Biochemist: How does a small protein grip a long helical surface where nonpolar side chains lie among polar and charged ones? That is the problem posed by EsxD, a type VII secretion protein from Mycobacteriaceae.

The target sequence is: MALLQVTPEMMRSTAQKIETALEHATVIANQYLANHEAMGAAWQGDGYMSSTNTAGKVQHGLVQATTYGNHLKDGLIKAAMMMEQHEMDASHSFSSFGAVST

The starting minibinder is: MEEEAEKLKKQIDDVANNSDDPDKLLSLLRRAARITVEAAKDLKETTDENYDDQKEAPDSDEFEEARDAPIDALDEFEDAVAEVVN

Predicted starting complex, target first:
Amino acid sequence: MALLQVTPEMMRSTAQKIETALEHATVIANQYLANHEAMGAAWQGDGYMSSTNTAGKVQHGLVQATTYGNHLKDGLIKAAMMMEQHEMDASHSFSSFGAVST
Amino acid sequence: MEEEAEKLKKQIDDVANNSDDPDKLLSLLRRAARITVEAAKDLKETTDENYDDQKEAPDSDEFEEARDAPIDALDEFEDAVAEVVN
């Protein structure tokens, strides 16, 4: 616990988990309002109208959550790439500058 | 919420494109994740309000599953994003 290390592998693993969650949320967002509209066959009136309004807010929010998640996922991948490049540059820097065809 | 998300995206892109410091980008991503977790919690509250509105709807397993699905998706999303914060 004295050292917290975040590795490129951990960043990519977390990005994958976010991606999986986004795929699920996208499916739910696409279906949610349609499922609510199906209720209208059996449920009508002021209660249904109120529920339709809040259902629209839920659907919109799910779509917005995927927007936030995609930004985080992309950022994690970029951070992983930066750390990987730093490790590669340090190793290959010695090889490139010290290389005399040996 | 939308305005804050766009500002955050711009900050992430600026750091990622103009900095060679992954620790700086990670620090920014952790702040972004906290904001996202709070937004997910607010959305779960809105979903609970919609569930309360639907209690007067005709009961069916199909309608109940549709009501629960957004909460399940948000819980999965929040858990994944919380790994960034922690």

Structural biologist: Every structure and outcome here comes from computational prediction, and none from measurement.

Biochemist: The first variant is A32Y, in binder helix 2, where alanine only grazes target L72. What happens?

Structural biologist: It is predicted to improve binding greatly and becomes the running best. The tyrosine lies against target Y68, H71 and L72, probably filling space that a methyl group leaves empty.

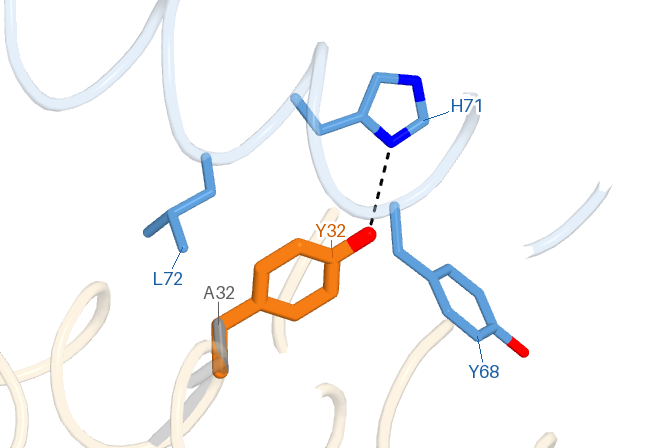
A32Y beside target Y68, H71 and L72, with the old side chain gray, the new one orange and target residues blue. Dashes in these pictures mark polar contacts in a single prediction; a bond that most other predictions lack is treated as absent in the text.

Biochemist: On that background, what about E56D? This helix 2 glutamate just brushes target W43.

Structural biologist: The replacement is predicted to impair binding and is dropped. Aspartate still brushes W43, but binder N50 loses a hydrogen bond to the target A55 backbone. Aspartate's lower helix propensity may contribute.

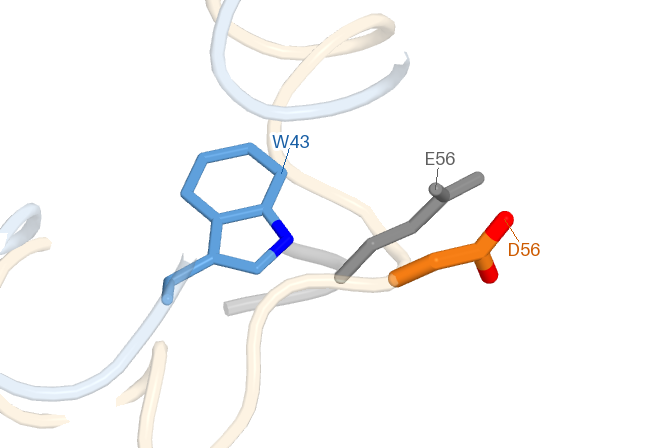
E56D near target W43.

Biochemist: And E56K+L74S, changing that same glutamate and a helix 3 leucine that touches target L62?

Structural biologist: Predicted binding is about the same, so neither is kept. Lysine stays marginal and serine has no steady contact. New helix 2 contacts with target Y68 and K57 may compensate.

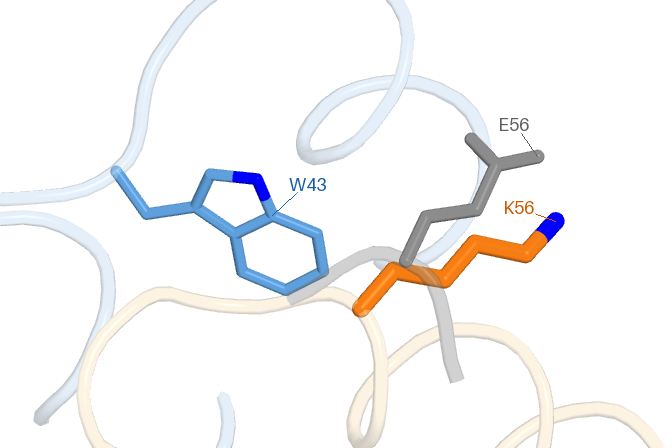
E56K near target W43.

Biochemist: In helix 1, K9 rests on target H71; in helix 2, L29 meets target L72, G75 and L76. How does K9H+L29F fare?

Structural biologist: It is predicted to impair binding severely. No reliable bound arrangement emerges, so there are no new contacts to read. Phenylalanine may be too bulky, but either replacement could be responsible.

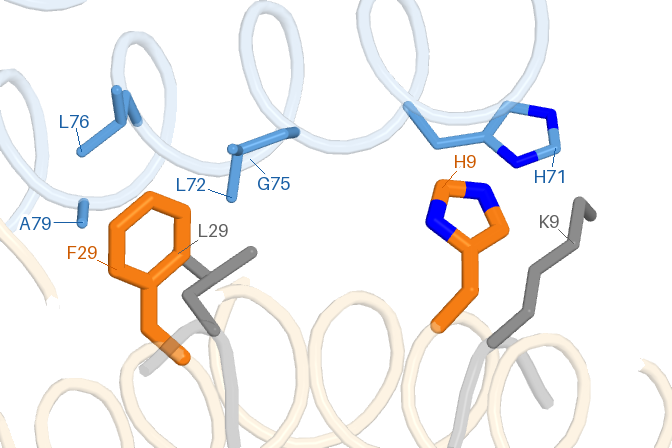
K9H+L29F with target H71, L72, G75 and L76.

Biochemist: What about L29Y+D59F, changing that leucine and a loop aspartate that skims target A42?

Structural biologist: This pair is predicted to impair binding and is set aside. Tyrosine keeps target L72 and G75 but loses L76, while phenylalanine finds no steady partner. Leucine may fit better than a ring at 29, though neither variant isolates that.

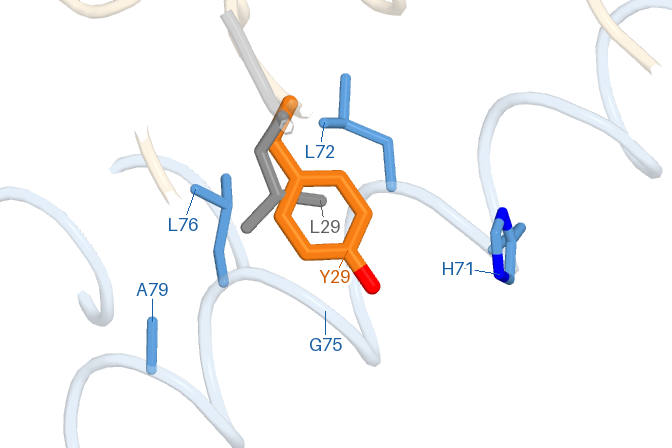
L29Y with target L72, G75 and L76.

Biochemist: A57L enlarges a loop alanine lying against target W43. What follows?

Structural biologist: Binding is predicted to be impaired. Leucine still meets W43, but binder N50 loses hydrogen bonds to target S51 and A55. The bulk seems to shift its surroundings, at a cost that new contacts from binder Y51 and F63 do not repay.

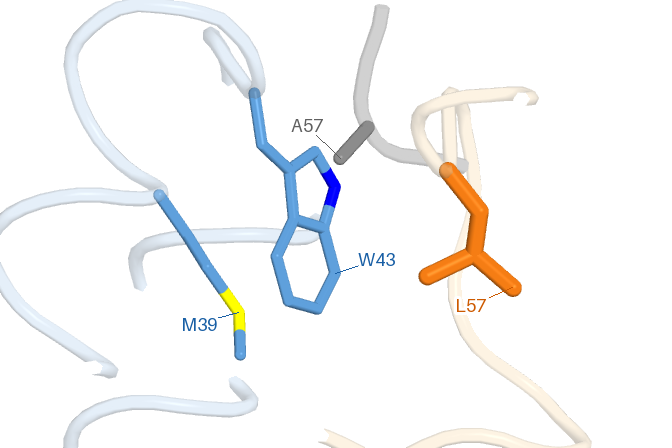
A57L beside target M39 and W43.

Biochemist: And R30L+A66N? Helix 2's R30 hardly reaches target V6, and helix 3's A66 touches target N35.

Structural biologist: Predicted binding holds level, and neither is retained. Leucine has no stable contact; asparagine hydrogen-bonds to target N35 and touches target Y32. That bond may only repay the cost of shedding water.

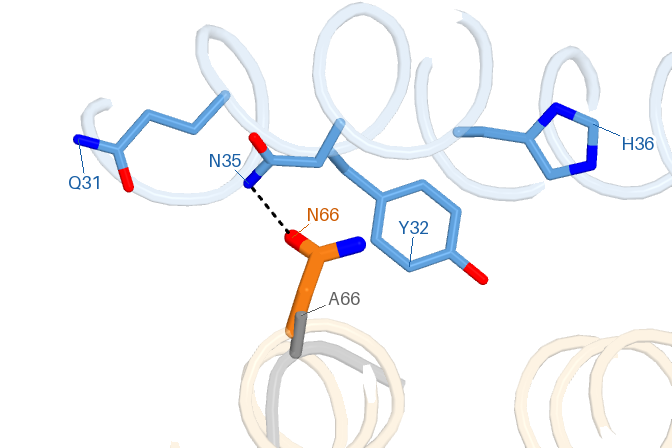
A66N with target Y32 and N35.

Biochemist: L26E puts a charge in helix 2, where leucine contacts target V6 and M11. Does it matter?

Structural biologist: Predicted binding is essentially unchanged, so the running best still carries only A32Y. Glutamate keeps both contacts, perhaps through its methylene groups while its charge faces water.

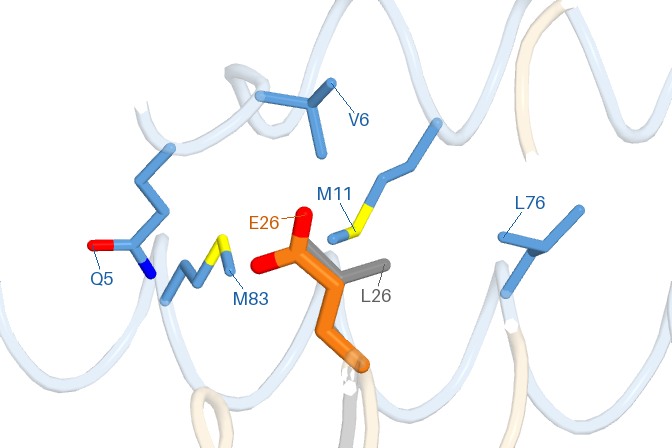
L26E beside target V6 and M11.

Biochemist: Take A16I+A40L. Helix 1's A16 grazes target K78 and M82, and helix 2's A40 has no steady contact.

Structural biologist: Together they are predicted to improve binding, and both join the running best. Isoleucine settles against target K78 and leucine reaches target A65. Larger nonpolar groups plausibly close gaps, though the credit cannot be divided.

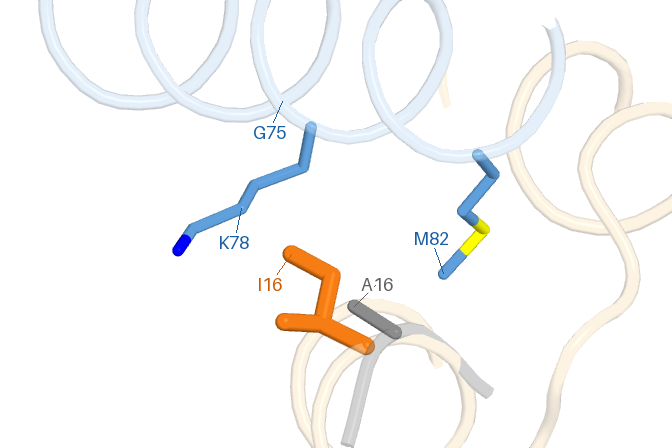
A16I with target G75, K78 and M82.

Biochemist: What of T36V+T46Y in helix 2? T36 touches target Y68 and L72, and T46 touches target K57 and V58.

Structural biologist: That variant is predicted to impair binding. Valine keeps only Y68, tyrosine gains no partner, and binder L40 and N50 lose links to target A65 and Y32, respectively. The ring may nudge the helix out of place.

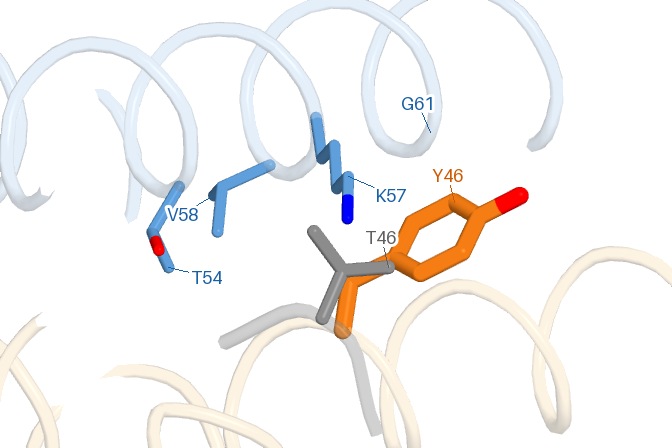
T46Y beside target K57 and V58.

Biochemist: And T36V+E76I, which also changes a helix 3 glutamate skimming target A21 and H24?

Structural biologist: No clear change in binding is predicted, so the running best stands. Valine again loses target L72, and isoleucine only brushes A21. This hints, without proof, that T46Y caused the previous setback.

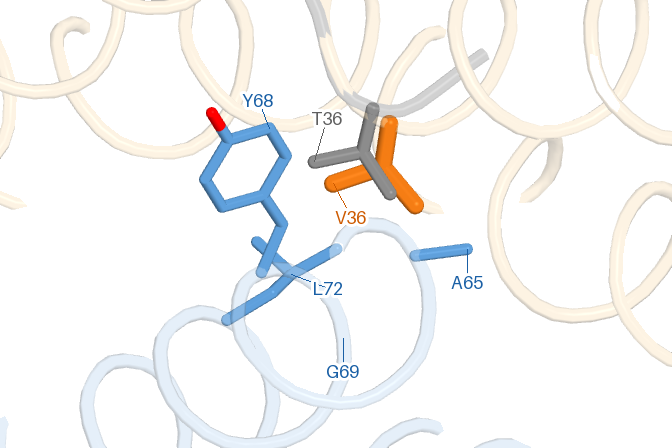
T36V with target Y68 and L72.

Biochemist: I16A+Q54E removes the isoleucine on target K78 and alters a helix 2 glutamine touching target H36 and M39. How does that go?

Structural biologist: It is predicted to impair binding. Alanine makes only glancing contact, and glutamate no steady one. Lost packing, a charge that prefers water, or both could explain it.

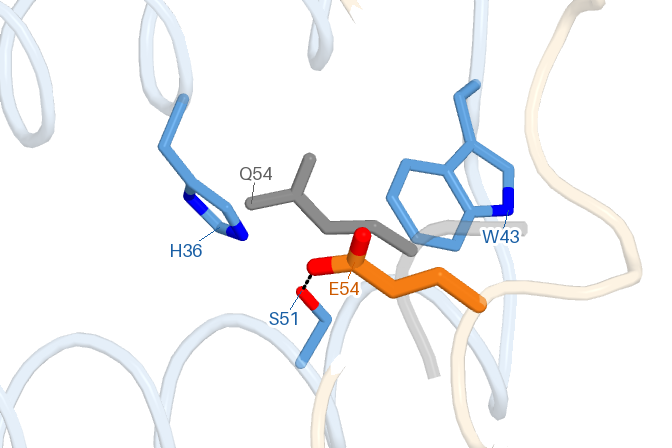
Q54E with target H36, W43 and S51, the old binder overlaid on the new pose.

Biochemist: What about L43F+E56D? Helix 2's L43 sits against target V58, G61 and L62, while E56 brushes target W43.

Structural biologist: These are predicted to impair binding sharply. Both positions keep their partners, but binder L40, T47 and N50 lose contacts. E56D was unfavorable alone earlier; the ring may add to that by wedging the helices apart.

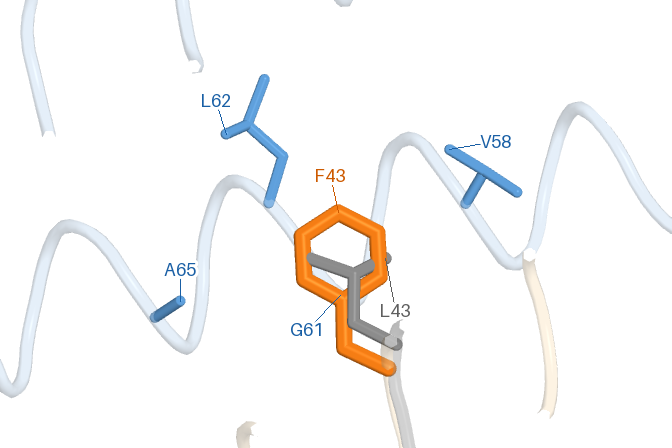
L43F against target V58, G61 and L62.

Biochemist: Consider D53L+P70L. Helix 2's D53 hydrogen-bonds to target S50 and T54 and touches S51; helix 3's P70 meets target I28 and Y32.

Structural biologist: The pair is predicted to improve binding and is carried forward. L53 lies against target S50 and S51 without those hydrogen bonds, and L70 adds target A29. Leucine is easier to bury than aspartate and suits a helix better than proline, so either could help.

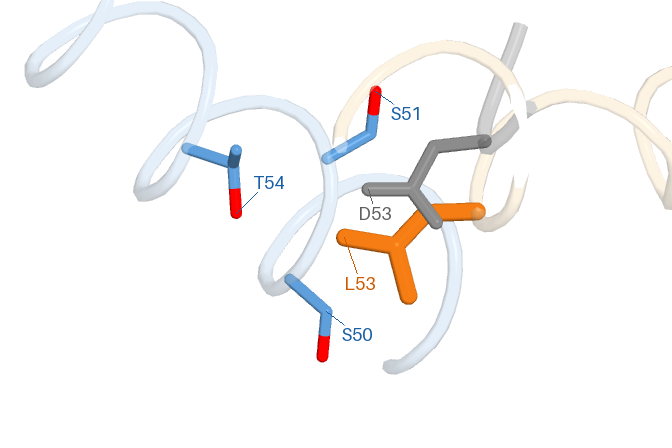
D53L beside target S50, S51 and T54.

Biochemist: T47V swaps a hydroxyl for a methyl in helix 2, against target Y32. What is the result?

Structural biologist: Predicted binding stays much the same, so threonine remains. Valine keeps that contact and adds target V58, but their similar shapes apparently serve equally.

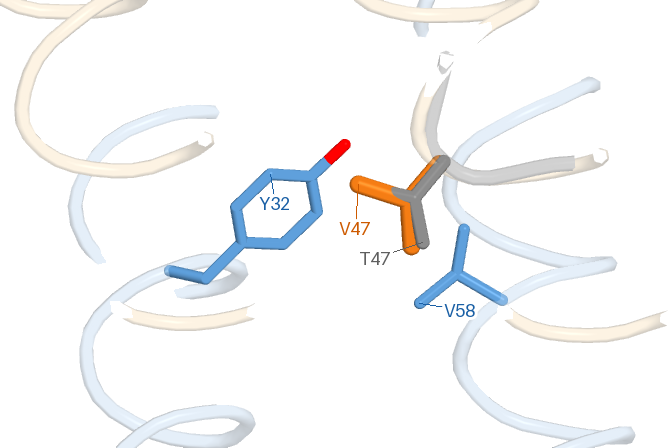
T47V with target Y32 and V58.

Biochemist: And L26A+L70A? Binder L26 now touches target M11, and L70 covers target I28, A29 and Y32.

Structural biologist: Trimming both is predicted to impair binding. The alanines scarcely reach target M11, I28 and Y32, and the A29 contact disappears. Lost nonpolar surface is the likely cause, with neither position isolated.

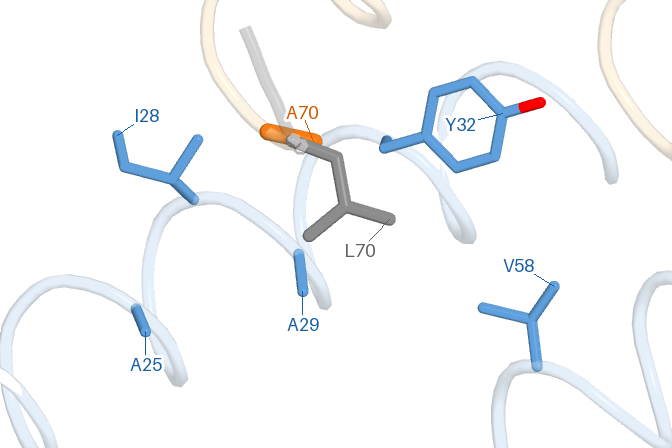
L70A with target I28, A29 and Y32.

Biochemist: Which design comes out best overall?

Structural biologist: The one carrying A16I+A32Y+A40L+D53L+P70L, which is predicted to improve binding greatly over the start.

Its sequence is: MEEEAEKLKKQIDDVINNSDDPDKLLSLLRRYARITVEALKDLKETTDENYDLQKEAPDSDEFEEARDALIDALDEFEDAVAEVVN

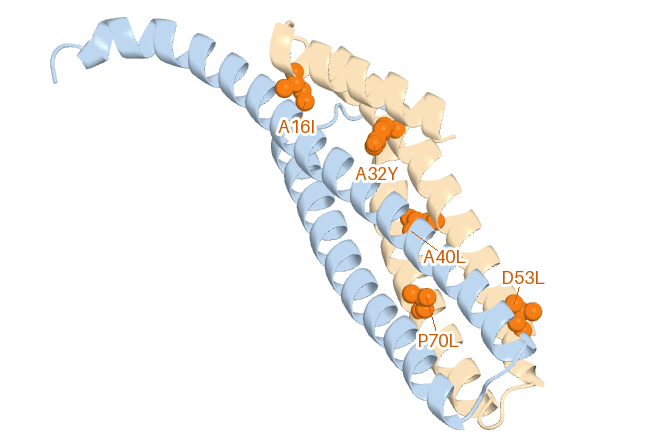
The final complex, with the target pale blue, the binder pale orange and side chains that differ from the start as orange spheres.

Biochemist: So what does this target want from a binder?

Structural biologist: The predictions favor extended, mostly nonpolar packing with side chains sized to each spot. The clearest case is tyrosine at binder position 32, against target Y68, H71 and L72. Isoleucine at 16 with leucine at 40, and leucines at 53 and 70, are favored as pairs. In the modelled interface, binder F63 and F77 also pack broadly, while N50 hydrogen-bonds to target Y32 and S51.

They favor keeping leucine at binder positions 29 and 43, alanine at 57 and glutamine at 54. They disfavor aspartate at 56 and leucine at 57. On the less certain evidence of paired replacements, they also disfavor glutamate at 54, alanines at 26 and 70, and aromatic rings at 29, 43 or 46.